# A minibinder for the basic face of UPF0248 protein AKJ54_00065

The binder covered a surface of the archaeal UPF0248 protein AKJ54_00065 made up of β-strands, adjoining loops and a short stretch of helix. Arginine and lysine were abundant there, with a few hydrophobic side chains among them. The binder itself was an 81-residue protein of helices and strands.

Target sequence: MGPKDVLDKLKWHPDYEIDKAKVKIVHRGKTKSQRTIRGENILELGSGFMKIRRGNKTVKIPYHRVLKIENSKGVIWRKES

Starting binder sequence: MDRKLFDELFNIATAEVEEEDAKDYKEMKSGNYSVEFREKDGILYAWLTDSDGDAVAFAFKIINGKYVFEFWFYGAPSELF

In silico complex, binder last:
Amino acid sequence: MGPKDVLDKLKWHPDYEIDKAKVKIVHRGKTKSQRTIRGENILELGSGFMKIRRGNKTVKIPYHRVLKIENSKGVIWRKES
Amino acid sequence: MDRKLFDELFNIATAEVEEEDAKDYKEMKSGNYSVEFREKDGILYAWLTDSDGDAVAFAFKIINGKYVFEFWFYGAPSELF
């Protein structure tokens, strides 16, 4: 099960709230730092990428950048190492 | 010539994103890099690819003869088209 499938479950399943999720991605650049996206900023779950609100603009991020998905109960998906 | 147009578009986009994001993209541009343009559905994409192969695109519309920054995308052209 990939990260899109997990996020779709959080968005549409009545027992879950995607707004409370945290999605960690690998950040580009020479530092290769990580960023955390709050689920409330996920505007759309496209087939190959997700659309994220950032400031007053949007960024499109492919699912392969997702490292971890978690909520208040813990980690619910992690990219295998 | 392509670099001259790209630099103009890059400056427009980085002035409109969060400072943290602008800093990261300026870092990508600080080394060896390549640029590429694509057009689709009235949107001009200005691609930046750094020496590590990491890529980001800045997407623009032309409105009243001016470039208007719309969104950006973390990935190579093959991931969007």

All structures and binding outcomes described here were predicted by computation, and none was measured. Each step was compared with its parent, the best design up to that point.

## Helix 2 and strand 3

The first step combined D21N and E27W in binder helix 2, and was predicted to weaken binding greatly. Asp21 had formed salt bridges with target Arg35 and Arg54, whereas Glu27 had no consistent partner. The variant could not be placed reliably on the target. Removing a charge beside the arginines was a plausible cause, although the bulky tryptophan may have contributed.

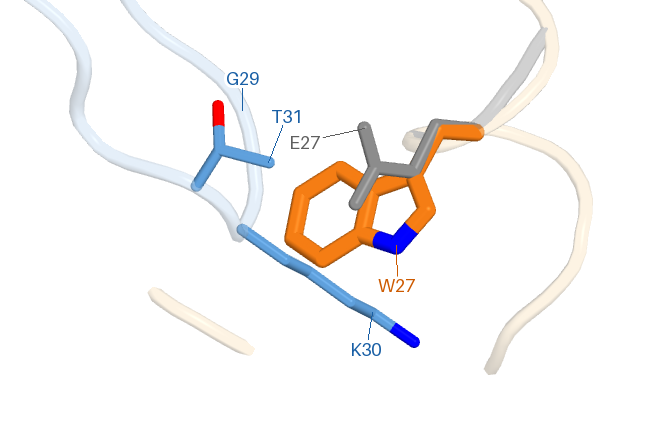
E27W is overlaid on the parent's pose, with the old side chain in gray, the new one in orange, and target Gly29, Lys30 and Thr31 in blue. Dashes in these pictures mark polar contacts in a single prediction; the discussion ignores those that don't recur across predictions.

D54E, in binder strand 3, left predicted binding essentially unchanged. Aspartate had rested against target Arg28 and paired with its charge. Glutamate, longer by a methylene group, kept that salt bridge and also reached target Arg65, but the extra pairing brought no evident benefit.

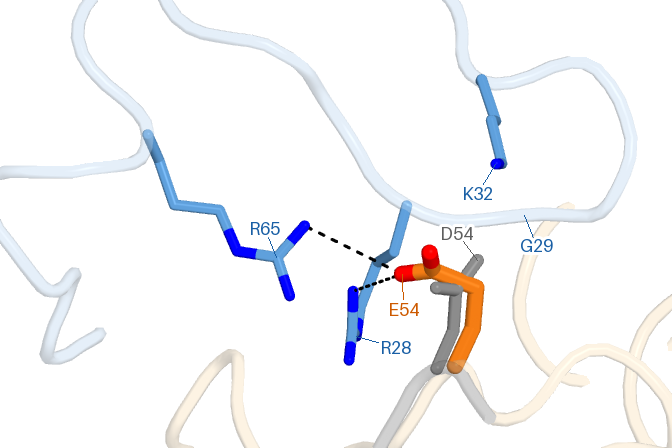
D54E is shown with target Arg28, Gly29, Lys32 and Arg65.

Together, D24T and M28L in helix 2 were predicted to weaken binding severely. Binder Asp24 had hydrogen-bonded to target His27 and formed a salt bridge with Arg35, while binder Met28 made no lasting contact. No dependable complex emerged. The lost carboxylate was the likelier cause, though the substitutions were not separated.

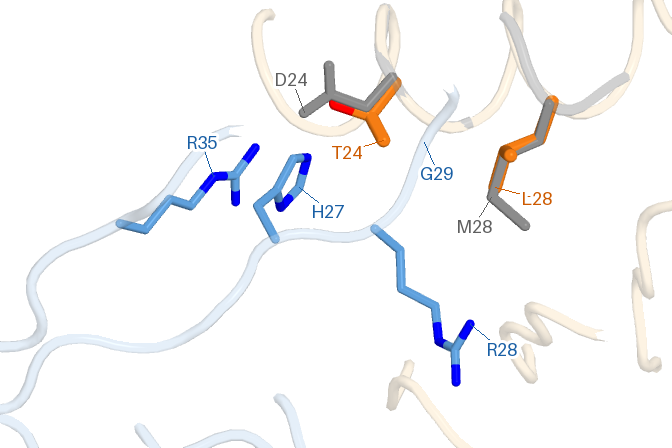
D24T and M28L are overlaid on the parent's pose near target His27, Arg28 and Arg35.

Pairing D24E with D54E made little difference to predicted binding. Binder Glu24 preserved the aspartate's contacts with target His27 and Arg35. Binder Glu54 exchanged target Arg28 for a salt bridge with Arg65 and a hydrogen bond to the Gly29 backbone. Both sites apparently had room for a longer acid, and the starting design remained the parent.

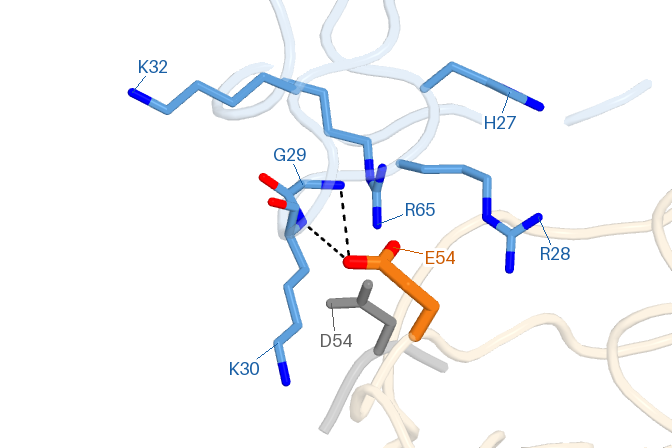
D54E appears among target His27, Arg28, Gly29 and Arg65.

## The strand pairing

W72I, in binder strand 4, was predicted to strengthen binding. Tryptophan had lain against target Arg54, Lys57, Thr58 and Val59. Isoleucine packed only against Val59 but preserved the main-chain hydrogen bonds to Thr58 and Lys60, and neighboring binder Phe71 gained contact with target Thr58. Because β-branched residues favor extended conformations, isoleucine may have suited the pairing, or simply relieved crowding. W72I was carried forward.

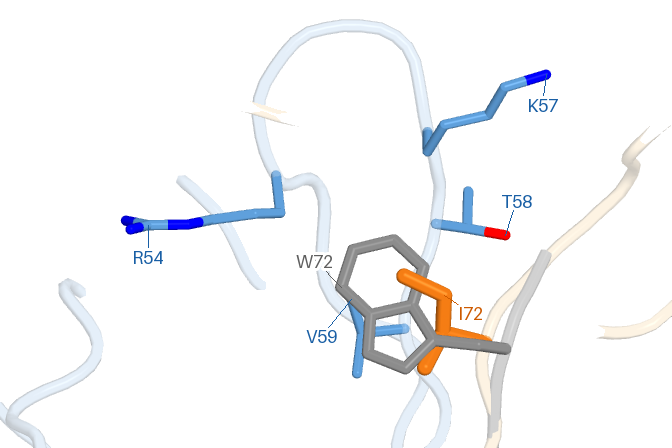
W72I is shown against target Arg54, Lys57, Thr58 and Val59.

At the same position, I72Q had no appreciable effect on predicted binding. Glutamine made the same backbone bonds and also touched target Val59. Since it is neither hydrophobic nor β-branched, relief from tryptophan's bulk became the better explanation of the previous step. The parent kept Ile72.

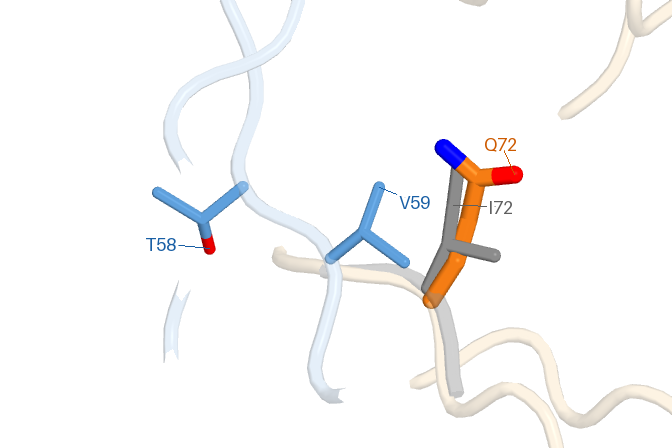
I72Q lies beside target Thr58 and Val59.

## Helix 2 and the binder's sheet

A large weakening of binding was predicted for E20R with D21A. In the parent, binder Glu20 paired with target Arg54, and binder Asp21 with Arg35 and Arg54. The substitutions removed both acids and put a positive charge near these arginines. Repulsion and lost attraction were reasonable explanations, but the variant's binding position was too uncertain to confirm either.

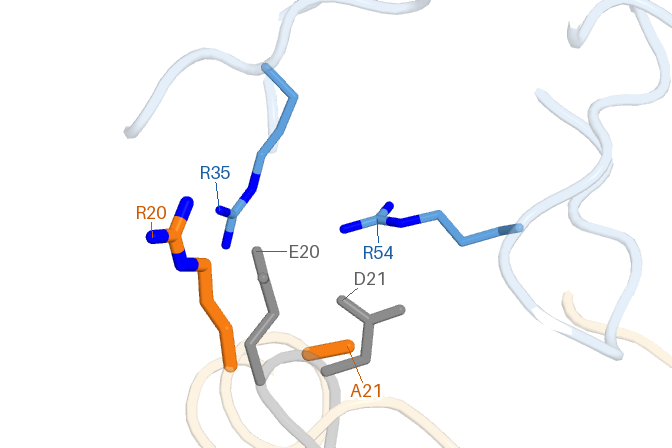
E20R and D21A are shown with target Arg35 and Arg54.

With D24Q, predicted binding stayed about level. The parent's aspartate hydrogen-bonded to target His27; glutamine kept this bond, leaned on the histidine and added a hydrogen bond to target Arg35. Position 24 thus seemed to need a polar group with suitable reach more than a charge. The substitution was not retained.

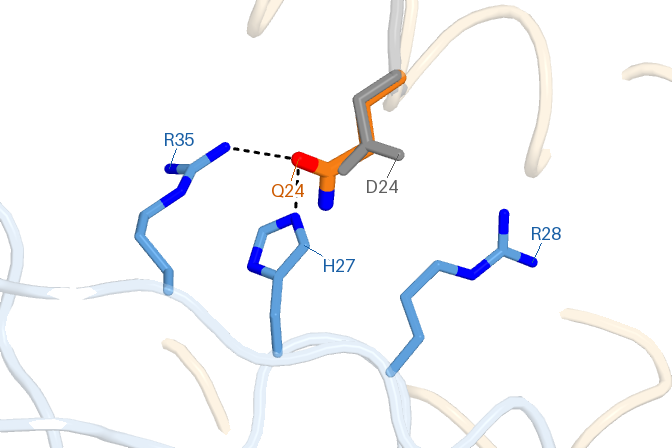
D24Q appears beside target His27, Arg28 and Arg35.

F71R, in strand 4, was predicted to weaken binding sharply. The phenylalanine ring had covered target Thr58 and Lys60, and without it no trustworthy arrangement of the complex was found. Lysine's long hydrocarbon stem offers a surface for an aromatic ring, whereas arginine probably packed less well and brought like charges together.

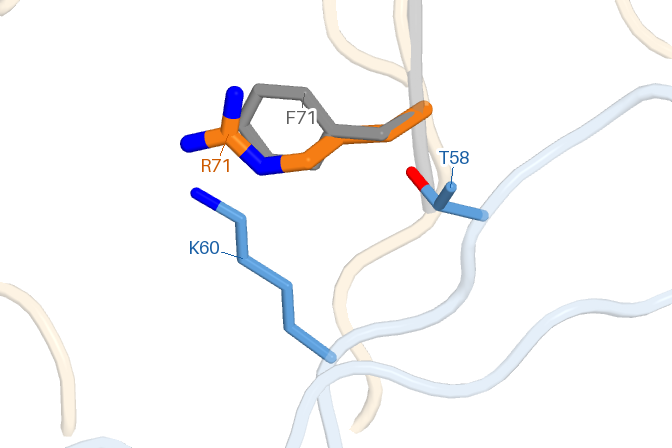
F71R is overlaid on the parent's pose at target Thr58 and Lys60.

The helix 2 substitution E20Y weakened predicted binding. Glutamate's salt bridge with target Arg54 gave way to tyrosine packing against target Arg35. Aromatic rings can stack on arginine, but here that contact apparently did not repay the loss of the acid.

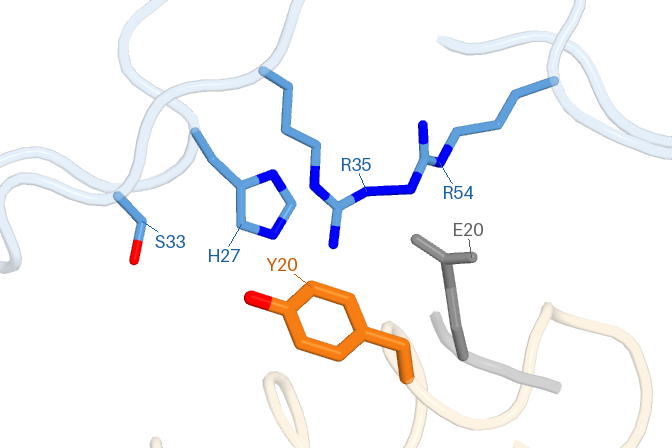
E20Y is shown among target His27, Ser33, Arg35 and Arg54.

D54E, now made in the Ile72 parent, was predicted to leave binding much as it was. Aspartate had touched target Arg28 and hydrogen-bonded to the Gly29 backbone, while glutamate turned to form a salt bridge with target Lys32. This region seemed to offer an acid several comparable partners, and Asp54 stayed.

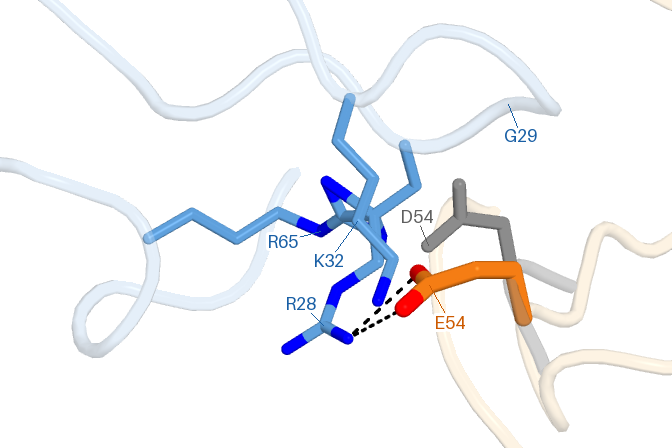
D54E appears with target Arg28, Gly29, Lys32 and Arg65.

The combination of D50Y in strand 2 and F71W in strand 4 produced no clear shift in predicted binding. Binder Tyr50 lost the aspartate's salt bridge with target Arg28 and found no regular partner, while binder Trp71 covered target Thr58 and Lys60 as phenylalanine had. Position 71 appeared to accept another aromatic ring, although opposing effects could have cancelled. Neither substitution was kept.

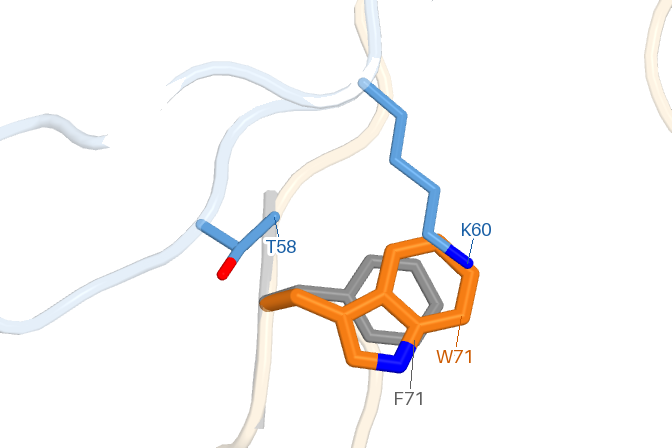
F71W is shown against target Thr58 and Lys60.

## The loops and their neighboring strands

E18L, in the loop preceding helix 2, strengthened predicted binding. Glutamate had touched target Gly55 without forming a salt bridge. Leucine lay against both Gly55 and Arg54, and binder Asp21 also gained packing against that arginine. A nonpolar side chain probably fitted this spot better than an unpaired acid. E18L joined W72I in the parent.

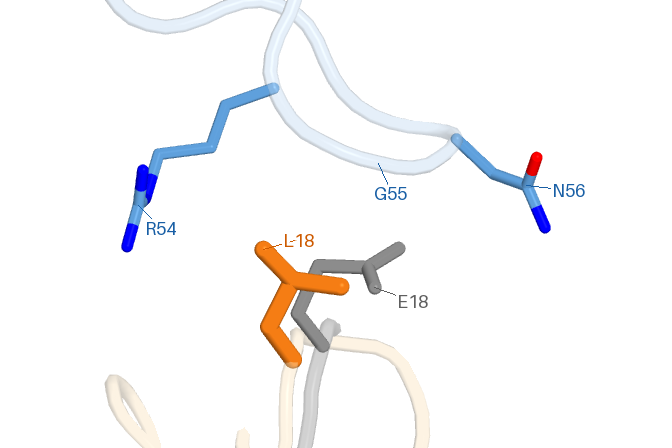
E18L lies near target Arg54, Gly55 and Asn56.

In this new parent, D54E was neutral for predicted binding. Glutamate gave up the aspartate's contacts with target Arg28 and Gly29 for a salt bridge with Arg65. The trade again looked even, and the parent was unchanged.

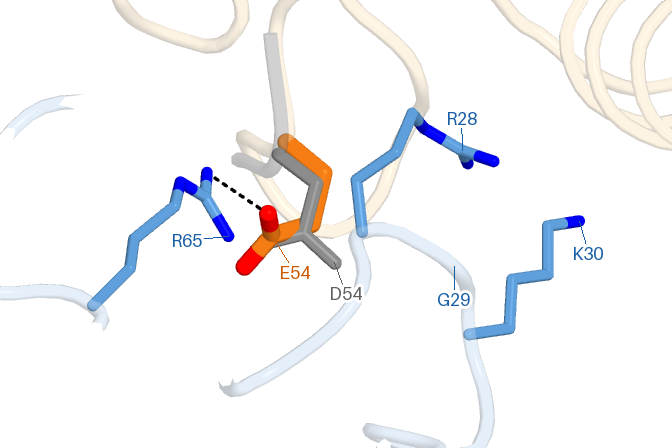
D54E is shown with target Arg28, Gly29, Lys30 and Arg65.

Y74E and E79D, both in the loop after strand 4, were together predicted to strengthen binding. Binder Tyr74 had contacted target His27, Val59 and Arg65. Glu74 retained the Val59 contact and a main-chain hydrogen bond with target Lys60, and formed a salt bridge with target Arg54, which binder Glu20 relinquished. Binder Asp79 kept the glutamate's packing and hydrogen bond with target His64 while also touching Pro62. Elsewhere, binder Asp24 gained a salt bridge with target Arg28. This step alone could not divide the credit, and both substitutions were carried forward.

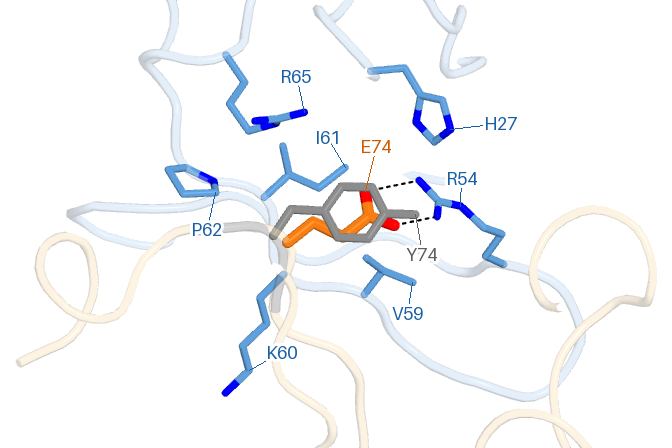
Y74E appears amid target His27, Arg54, Val59, Lys60 and Arg65.

For F73D, in strand 4, the prediction was much weaker binding. Phenylalanine had spanned target Phe49, Lys60 and Pro62, whereas aspartate touched only Lys60, and contacts around target Arg28 to Lys32 rearranged. Even on so basic a target, a small acid was evidently a poor replacement for a ring covering a hydrophobic patch. Phe73 was retained.

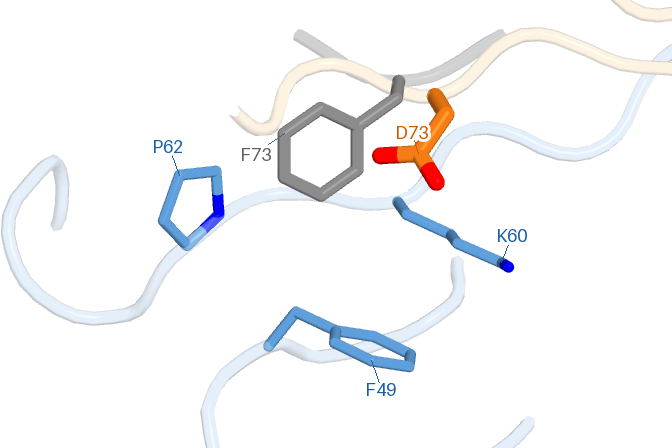
F73D is shown against target Phe49, Lys60 and Pro62.

The reversal D79E was predicted to weaken binding. Both acids rested against target Pro62 and His64 and hydrogen-bonded to the histidine, so the contacts did not explain the difference. The comparison did show that the shorter acid was favored alongside binder Glu74, and Asp79 stayed.

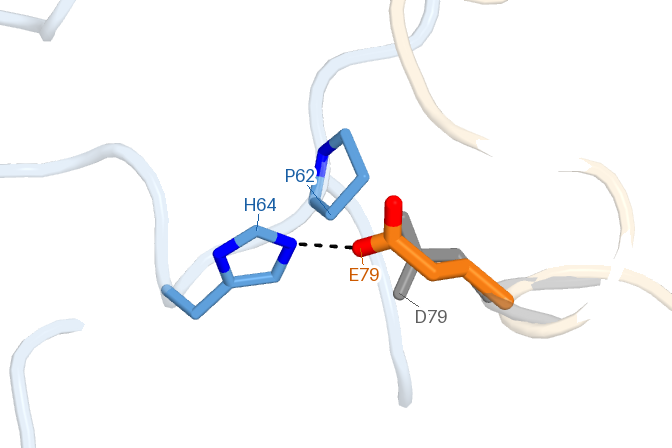
D79E lies beside target Pro62 and His64.

## The whole interface

The best design carried E18L, W72I, Y74E and E79D, and was predicted to bind far more strongly than the starting design. Its interface was modelled with confidence.

Final binder sequence: MDRKLFDELFNIATAEVLEEDAKDYKEMKSGNYSVEFREKDGILYAWLTDSDGDAVAFAFKIINGKYVFEFIFEGAPSDLF

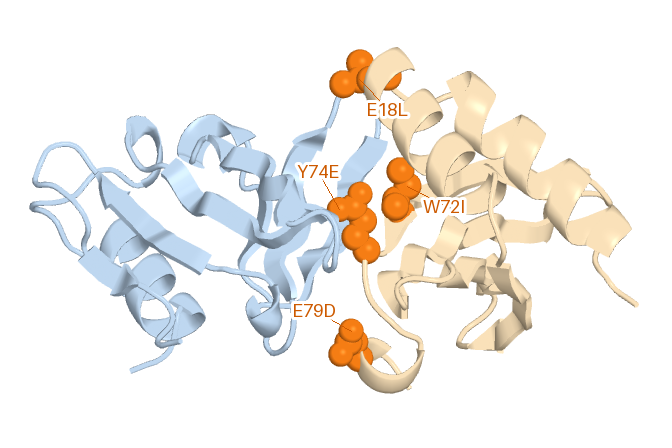
The final complex shows the target in pale blue and the binder in pale orange, with side chains that differ from the start as orange spheres.

The predictions favored a binder strand paired with the target backbone from Lys57 to Lys60. Along it they preferred an aromatic ring at binder position 71, a residue smaller than tryptophan at 72, and phenylalanine at 73 over target Phe49 and Pro62. In the binder's loops they favored leucine at 18 and aspartate at 79. Glutamate at 74 paired with target Arg54, but was never assessed alone.

Facing target Arg35 and Arg54, the predictions favored an acid at binder position 20 and probably at 21, which was changed only in combination. Binder position 24 accepted aspartate, glutamate or glutamine as a partner for target His27, and position 54 accepted either acid. The changes to avoid, according to the predictions, were stripping the acids from the start of helix 2 and replacing the aromatic rings at 71 or 73 with charged side chains.